Reading a Helical Minibinder Against an AlwI-Family Restriction Endonuclease

The target is an AlwI family type II restriction endonuclease from Helicobacter, and the chain used here may be only one domain of it. Enzymes of this type cut DNA at or near specific short sequences.

Target sequence: MFATQYSKEQIYHELSVLTSKNKTSKDEILRFIPEPVRFEFLTTIALRQHFKDLEVMPNYSIDDEGLPKCFAGGNKPDIVCKDKESESIIEVSLICGRGQVNNELLPITRHLKEMIESLKDSPTKLCYFAIFIAPKIYEDSKIYVEFIKYKENLDIKNLEILEFIQNIKIAYKQDKTIKNLCKKKG

The binder is a minibinder of 69 residues.

Starting binder sequence: DDDEFVDLFLRFLELYPRLPASNNEELDAAYERYMDFALDEMDKASSAEKREVLEEMRRNVERFERRLQ

The predicted pose of the binder on its target:
């Protein structure tokens, strides 16, 4: 319920707050949600608002008011998205430095491989990918995802928060699917 | 410690385009070992176990790099 009451503009603002030094929300509800969980929550809402027919499955339970109630452990992806052409993993992190590869992209690689393996016998041929979103993308993270595409043929896309905001705006205006977020800009 | 693993791993990955393709079987075997360690074991490994893998990894990366000479 509460999650559907935020406008797109409010979501863009609250996501951009996570790029600031203090990350302090002035919203009467969001300010009490810890920043990492707030990031996952806001991203879930943003995805639902911008992509029609997208099933967005965050890895937490919600209370009767639509707020995160219980947060999942690290053994599962943050957010799984599914539509008729794709299934994807969306991971969000406030890590900006060298820890991105070890703490985030390596686990994302495991989750994506597990997802593809679990679905290899599915009669529907889907596009599989992961998107990693952080306030800033460290240089090692860029090298890592390029190599993983080369060596493993796995599609992992790095996005800064502000890039994510711009890309979902464009995708919404153009009536594109979530797969458009994984495309190279060209 | 964990930063050192990533540094060595990226340094290892850069060997693929720099070495002749005849090295790819050896590189692939090392890659699989280091990737399996990274994905399945590193979170659970003791400091001593991590150090042993890092030392082996460093020796192997240096061995491959000498072939670039």
């Amino acid at each position: 319920m509460f999650a559907t009451q935020y406008s797109k503009e409010q979501i863009y603002h609250e996501l951009s707050v996570l790029t600031s030094k203090n990350k302090t929300s002035k919203d009467e509800i969001l300010r009490f949600i810890p920043e990492p969980v707030r990031f996952e929550f806001l991203t879930t809402i943003a995805l639902r608002q911008h992509f029609k027919d997208l099933e967005v499955m965050p890895n937490y339970s919600i209370d009767d008011e639509g707020l995160p109630k219980c947060f999942a452990g690290g053994n599962k992806p943050d957010i799984v998205c599914k539509d008729k052409e794709s299934e994807s993993i969306i991971e969000v992190s406030l890590i900006c430095g060298r820890g991105q590869v070890n703490n985030e992209l390596l686990p994302i690689t495991r989750h994506l491989k597990e997802m593809i393996e679990s679905l290899k016998d599915s009669p529907t041929k889907l596009c599989y990918f992961a998107i990693f979103i952080a306030p800033k993308i460290y240089e090692d993270s860029k090298i890592y995802v390029e190599f993983i595409k080369y060596k493993e043929n796995l599609d992992i896309k790095n996005l800064e928060i502000l890039e994510f905001i711009q890309n979902i705006k464009i995708a919404y205006k153009q009536d594109k699917t979530i797969k458009n977020l994984c495309k190279k800009k060209g | 410690d964990d930063d050192e693993f990533v540094d060595l791993f990226l340094r290892f990955l850069e060997l693929y385009p720099r070495l002749p393709a005849s090295n790819n079987e050896e590189l692939d075997a090392a890659y699989e070992r280091y990737m399996d360690f990274a994905l399945d074991e590193m979170d659970k490994a003791s400091s001593a176990e991590k150090r042993e893998v890092l030392e082996e990894m460093r020796r192997n990366v240096e061995r491959f790099e000498r072939r670039l000479q």

Every structure and every outcome below is computed by a structure prediction model; none has been tested at the bench.

The site is a helical surface of the target. Leu106, Ile143, Tyr144, Phe147 and Ile148 offer greasy or aromatic surface, Arg98, Arg110, Lys113 and Lys151 carry positive charge, and Asp140 and Glu152 carry negative charge. The binder meets it with two helices. On helix 1, Asp2 hydrogen-bonds to Asn102, Val6 lies against Val101 and Asn102, Asp7 forms a salt bridge with Arg98, Leu10 rests on Asp140, and Leu13 and Tyr16 cover Phe147. On helix 2, Asp28 pairs with Lys151, Tyr31 contacts Phe147, Lys151 and Glu152, and Ala38 and Leu39 meet Leu106. Each candidate below alters the running best, which at the outset is the starting design.

The opening candidate combines four substitutions on helix 1: Asp2 to Phe, Asp3 to Ser, Val6 to Thr and Leu10 to Gly. Asp2, Val6 and Leu10 make the contacts just described, while Asp3 only approaches Arg98. The affinity conferred by the four together is predicted to trail that of the running best by a wide margin, so the starting design stays. The model finds no placement it trusts, leaving no new contacts to read. One plausible factor is Leu10 to Gly, which removes a whole greasy side chain, but the four effects cannot be separated.

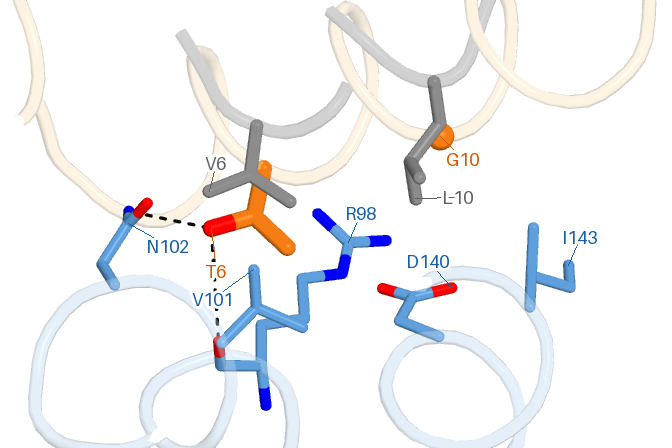
Val6 to Thr and Leu10 to Gly near target residues Arg98, Val101, Asn102, Asp140 and Ile143, with the old side chains in gray, the new ones in orange and the target's residues in blue. The close-ups each come from a single predicted structure, whose polar contacts are dashed; a bond that most other predictions lack is treated as absent in the text.

The next candidate is a single substitution on helix 1, Leu13 to Ile. Leu13 lies against the target's Phe147. In the Leu13 to Ile variant, the bond with the target is predicted to be far stronger than in the running best, and the substitution is carried forward. Ile13 still covers Phe147. Elsewhere, the binder's Asp7 no longer sits close to the target's Asp140, and easing that repulsion between like charges may help, though so small a change in contacts hardly explains so large a gain.

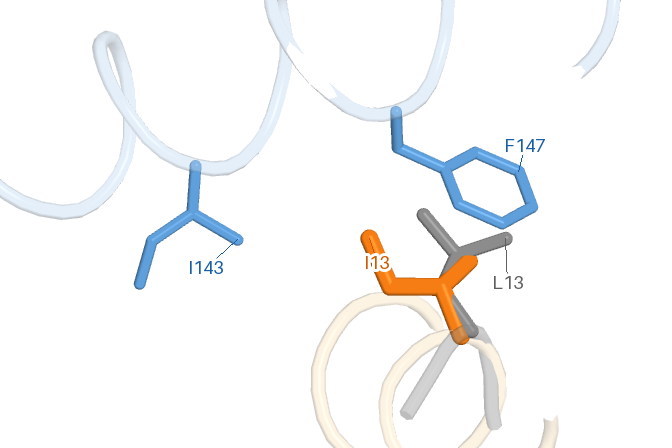
Leu13 to Ile beside target residues Ile143 and Phe147.

Four substitutions now go in together: Ile13 to Leu, and on helix 2 Asp28 to Tyr, Tyr31 to Asp and Leu39 to Phe. Ile13 covers Phe147, Asp28 pairs with Lys151, Tyr31 touches Phe147 and Lys151 and hydrogen-bonds to Glu152, and Leu39 contacts Leu106, Thr109 and Arg110. If this set goes ahead, the running best is expected to remain much the better binder of the target, and it is kept. The variant cannot be docked with confidence. Placing an acidic Asp31 near the target's Glu152 may be part of the trouble, but the set does not show how much.

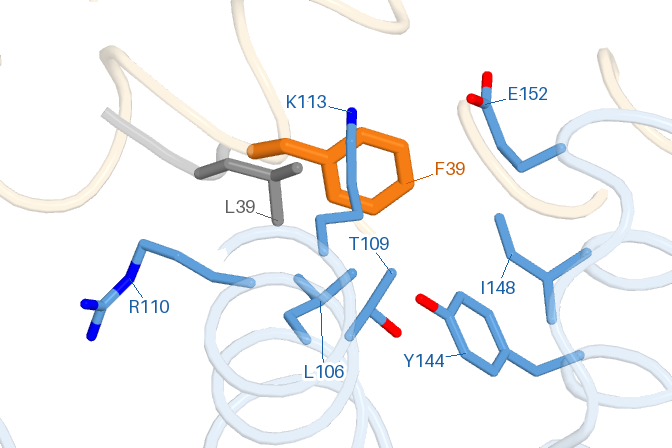
Leu39 to Phe near target residues Leu106, Thr109, Arg110, Lys113, Tyr144, Ile148 and Glu152.

Another group of four follows: Val6 to Ile and Ile13 to Leu on helix 1, and Ala21 to Ser and Asn23 to Ser in the loop after it. Val6 touches Val101 and Asn102, Ile13 touches Phe147, and the two loop residues have no steady contact with the target. It is this group whose consequences for binding are reported here: binding is predicted to worsen greatly, and the running best stands. Ile6 keeps Asn102 but loses Val101, Leu13 still meets Phe147, Glu14 gains Ile143, and Asp2 no longer rests on Asn102. Ile13 to Leu exactly undoes the previous gain, so it probably accounts for much of the loss; the share of the others is unknown.

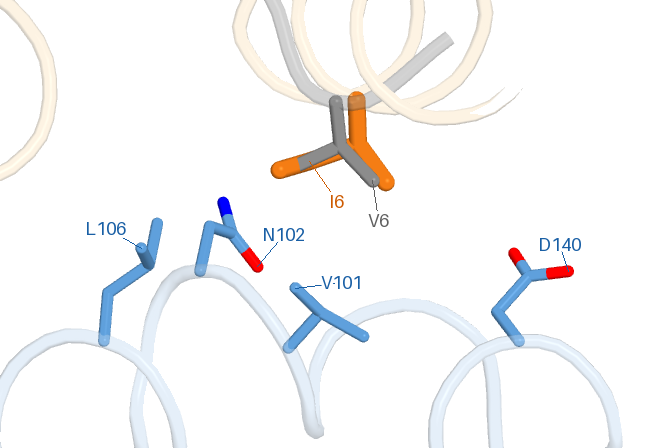
Val6 to Ile near target residues Val101, Asn102, Leu106 and Asp140.

At position 28 on helix 2, the candidate is Asp28 to Lys. Asp28 forms a salt bridge with the target's Lys151. If the binder is edited this way, it is predicted to bind the target far less strongly, and Asp28 is retained. Lys28 has no lasting contact with the target. The likely reason is charge: an attraction between opposites gives way to two positive groups that repel.

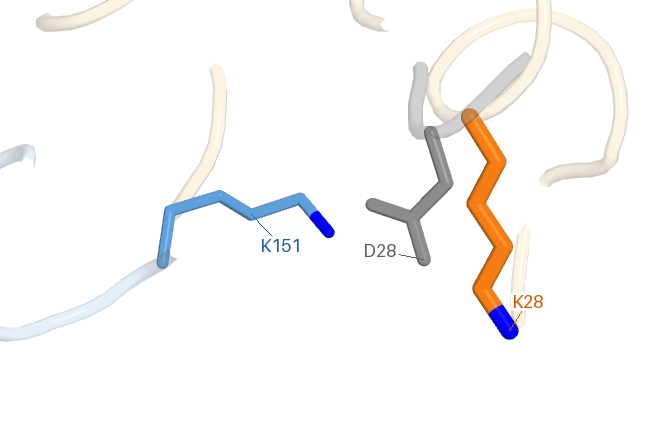
Asp28 to Lys beside target residue Lys151.

Tyr31 to Phe is a narrow test, since it removes only a hydroxyl group. Tyr31 covers Phe147, Lys151 and Glu152 and also hydrogen-bonds to Glu152. Against the running best, Tyr31 to Phe likely loses on predicted binding, and by a wide margin, so tyrosine stays. Phe31 touches the same three residues but lacks the hydrogen bond. That missing polar link to Glu152 is the probable cause.

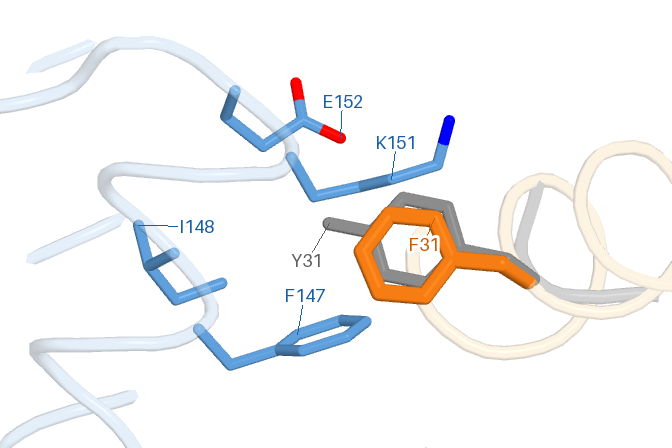
Tyr31 to Phe among target residues Phe147, Ile148, Lys151 and Glu152.

Further along helix 2, Leu39 to Val shortens a greasy side chain. Leu39 reaches Leu106, Thr109 and Arg110, and its backbone hydrogen-bonds to Arg110. The affinity conferred by Leu39 to Val is predicted to trail that of the running best by a large amount, and leucine is kept. The backbone hydrogen bond survives, but Val39 touches only Arg110. The smaller side chain probably gives up too much greasy contact.

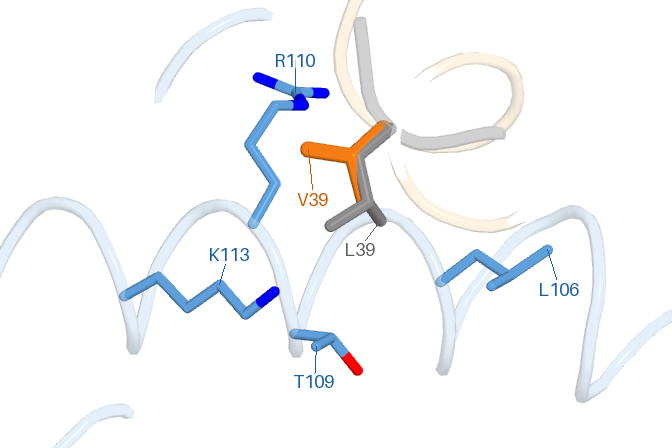
Leu39 to Val near target residues Leu106, Thr109, Arg110 and Lys113.

The next four substitutions span both helices: Asp2 to Ala, Asp7 to Gln, Leu10 to Tyr and Leu39 to Asn. Asp2 hydrogen-bonds to Asn102, Asp7 pairs with Arg98, Leu10 rests on Asp140, and Leu39 has the contacts just described. In this variant, the bond with the target is predicted to be far weaker than in the running best, which is unchanged. No reliable pose emerges. Asp7 to Gln gives up the negative charge facing Arg98, which may contribute, but the set leaves each share unresolved.

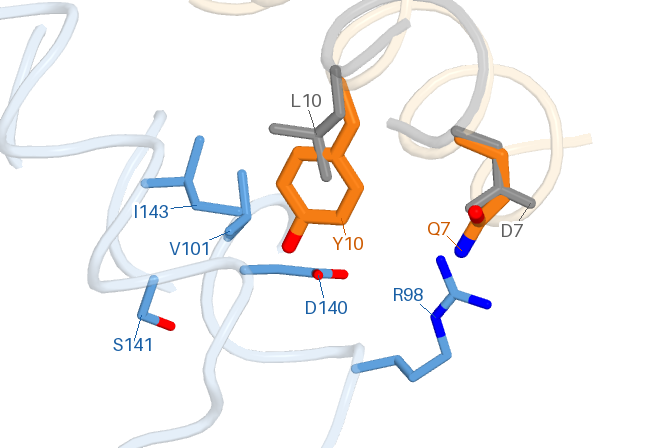
Leu10 to Tyr and Asp7 to Gln, laid onto the earlier design's pose, near target residues Arg98, Val101, Asp140, Ser141 and Ile143.

Position 31 returns with a larger aromatic, Tyr31 to Trp. As before, Tyr31 covers Phe147, Lys151 and Glu152 and hydrogen-bonds to Glu152. If Tyr31 to Trp goes ahead, the running best is predicted to be the better binder of the target, this time by a plain rather than a large margin, and it stays. Trp31 keeps every one of those contacts and adds Ile148, while Asp2 stops resting on Asn102. The local contacts do not explain the loss; the extra bulk may simply fit less well.

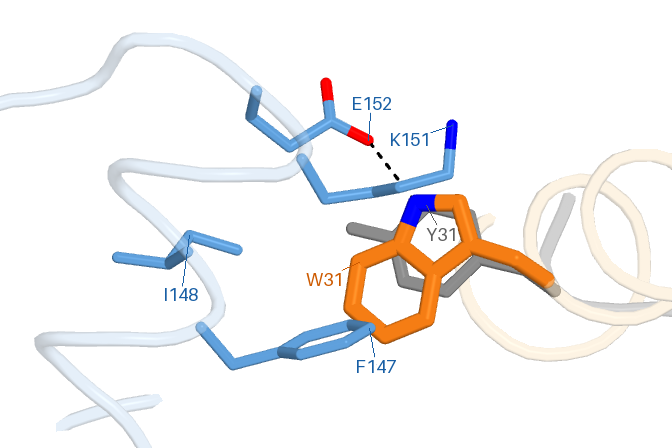
Tyr31 to Trp among target residues Phe147, Ile148, Lys151 and Glu152.

The same position is tried with a small acid, Tyr31 to Asp, now on its own. The aromatic ring and the hydrogen bond to Glu152 are both at stake. It is Tyr31 to Asp whose consequences for binding are reported here: binding is predicted to worsen greatly, and Tyr31 remains. The model settles on no dependable pose. A negative charge close to Glu152, with no ring to cover Phe147, is a likely reason.

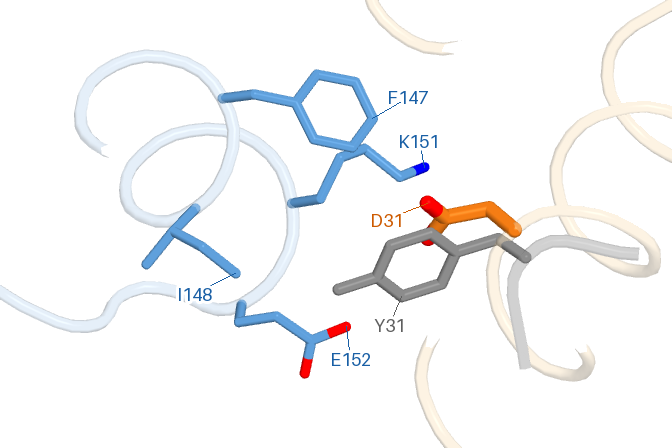
Tyr31 to Asp among target residues Phe147, Ile148, Lys151 and Glu152.

Back on helix 1, Leu10 to Trp replaces a mid-sized greasy residue with the largest aromatic one. Leu10 rests on the target's Asp140. If the binder is edited by Leu10 to Trp, it is expected to bind the target far less strongly, and leucine is kept. The docking is too uncertain to yield contacts. Trp is perhaps too bulky for the space here.

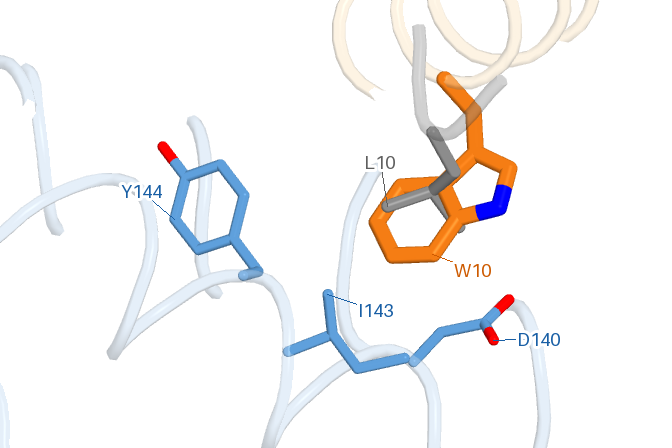
Leu10 to Trp near target residues Asp140, Ile143 and Tyr144.

Near the start of helix 1, the candidate is Phe5 to Leu. Phe5 lies against the target's Leu106. Against the running best, Phe5 to Leu likely loses on predicted binding by a wide margin, so phenylalanine stays. Leu5 has no steady contact with the target. It is still greasy, but it is smaller and lacks the ring, and probably covers Leu106 poorly.

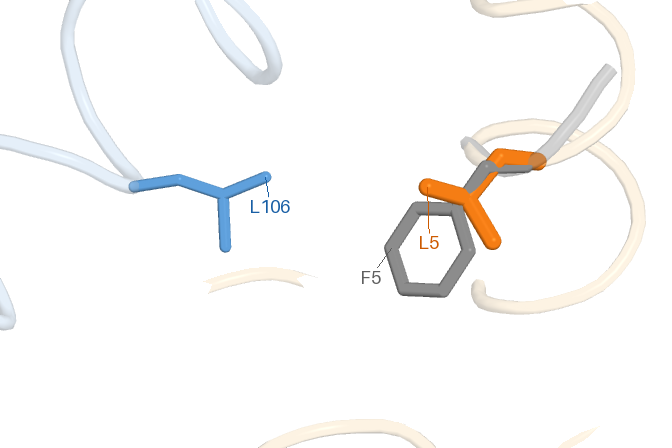
Phe5 to Leu beside target residue Leu106.

Ala38 to Ser, on helix 2, adds one hydroxyl group to a small residue that also lies against Leu106. The affinity conferred by Ala38 to Ser is predicted to fall far short of that of the running best, and alanine is retained. Ser38 makes only marginal contact with Leu106. A polar group facing a greasy leucine is the likely fault, though the size of the loss is striking for so small a change.

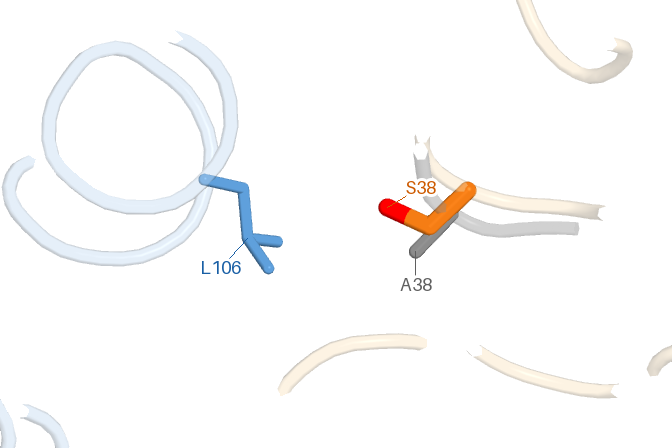
Ala38 to Ser beside target residue Leu106.

Four substitutions are combined next: Asp2 to Met, Asp28 to Gly, Tyr31 to Asn and Leu39 to Arg. They replace the hydrogen bond to Asn102, the salt bridge to Lys151, the aromatic contact with Phe147 and the greasy contact with Leu106. In this variant, the bond with the target is predicted to be much weaker than in the running best, which stands. The model offers no pose worth interpreting. Arg39 would bring positive charge towards Arg110, a possible factor among several that cannot be untangled.

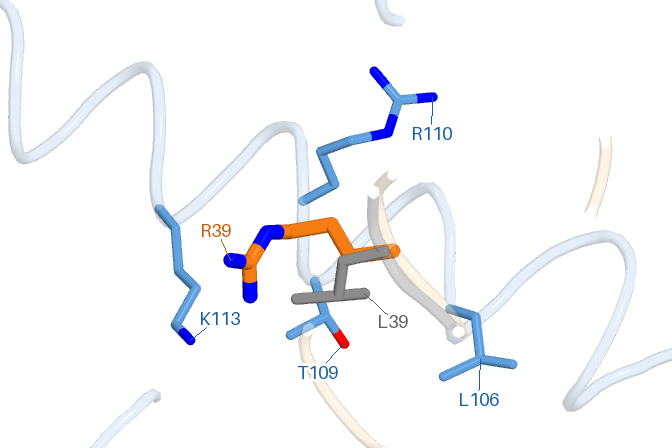
Leu39 to Arg, laid onto the earlier design's pose, near target residues Leu106, Thr109, Arg110 and Lys113.

Phe5 to Tyr keeps the ring that leucine lacked and adds a hydroxyl group. Phe5 lies against Leu106. If Phe5 to Tyr goes ahead, the running best is predicted to be the better binder of the target, by a plain margin, and phenylalanine stays. Tyr5 only grazes Leu106, and the backbone hydrogen bond from Leu39 to Arg110 disappears. The added polarity probably suits the greasy leucine poorly.

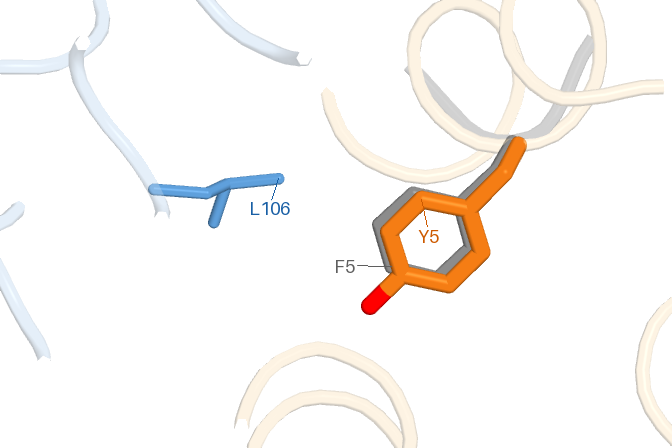
Phe5 to Tyr beside target residue Leu106.

Another set of four reads Leu10 to Met, Asp28 to Glu, Asp40 to Tyr and Lys50 to Arg. Leu10 rests on Asp140, Asp28 pairs with Lys151, Asp40 only approaches Arg110, and Lys50, on helix 3, has no steady contact with the target. It is this set whose consequences for binding are reported here: binding is predicted to improve, plainly though not hugely, and all four are carried forward. Met10 touches Val101, Asp140 and Ile143, Glu28 keeps the salt bridge, and Tyr40 covers Arg110. Phe9 gains Leu106, Ile13 gains Tyr144 and Glu14 gains Ile143, while Asp2 loses Asn102 and Val6 loses Val101. The wider greasy contact around Met10 may help, but no single substitution can be credited.

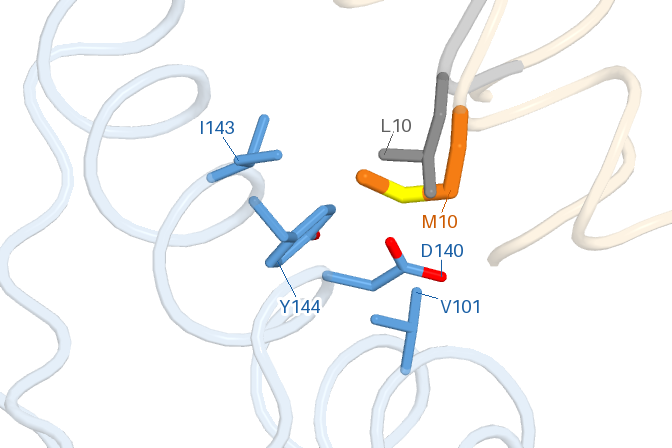
Leu10 to Met near target residues Val101, Asp140, Ile143 and Tyr144.

This last running best is the overall best, and it is predicted to bind far more strongly than the starting design. It differs from the start by Leu10 to Met, Leu13 to Ile, Asp28 to Glu, Asp40 to Tyr and Lys50 to Arg.

Final binder sequence: DDDEFVDLFMRFIELYPRLPASNNEELEAAYERYMDFALYEMDKASSAERREVLEEMRRNVERFERRLQ

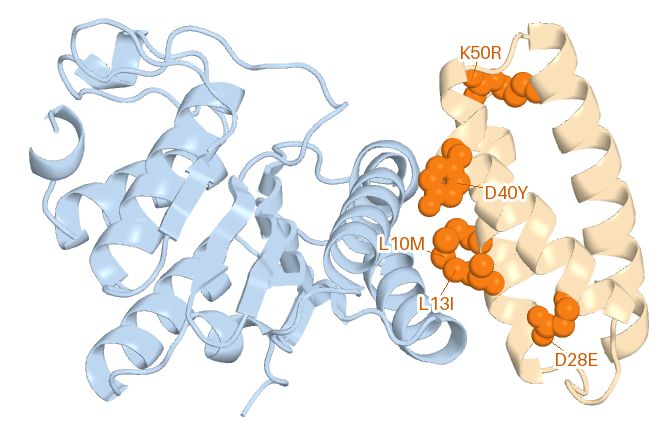
The whole final complex, with the target in pale blue, the binder in pale orange and the side chains that differ from the start as orange spheres.

What this target wants, as far as the predictions show, is a greasy and aromatic core framed by well-placed charges. Position 31 carries much of the interface and favors tyrosine, which joins a ring over Phe147 to a hydrogen bond with Glu152; Phe, Trp and Asp each lose on their own. Around Leu106, the predictions favor phenylalanine at 5, alanine at 38 and leucine at 39. Added polarity at 5 or 38 and a shorter side chain at 39 are each predicted to cost binding. Position 13 favors isoleucine over leucine, although the contacts do not show why.

Position 28 needs a negative charge to meet Lys151. Lysine there fails alone, and glutamate keeps the salt bridge within a winning set. Position 10 seems to want a greasy side chain of moderate size: tryptophan loses alone, and methionine belongs to that same winning set. Tyrosine at 40 is promising against Arg110, but it too is untested by itself. Asp7 keeps its salt bridge with Arg98 throughout the accepted designs, yet it is replaced only in company, so its worth is inferred. The same doubt covers Asp2 and Val6. The predictions advise against positive charge facing Lys151, negative charge facing Glu152, and polar groups set against Leu106.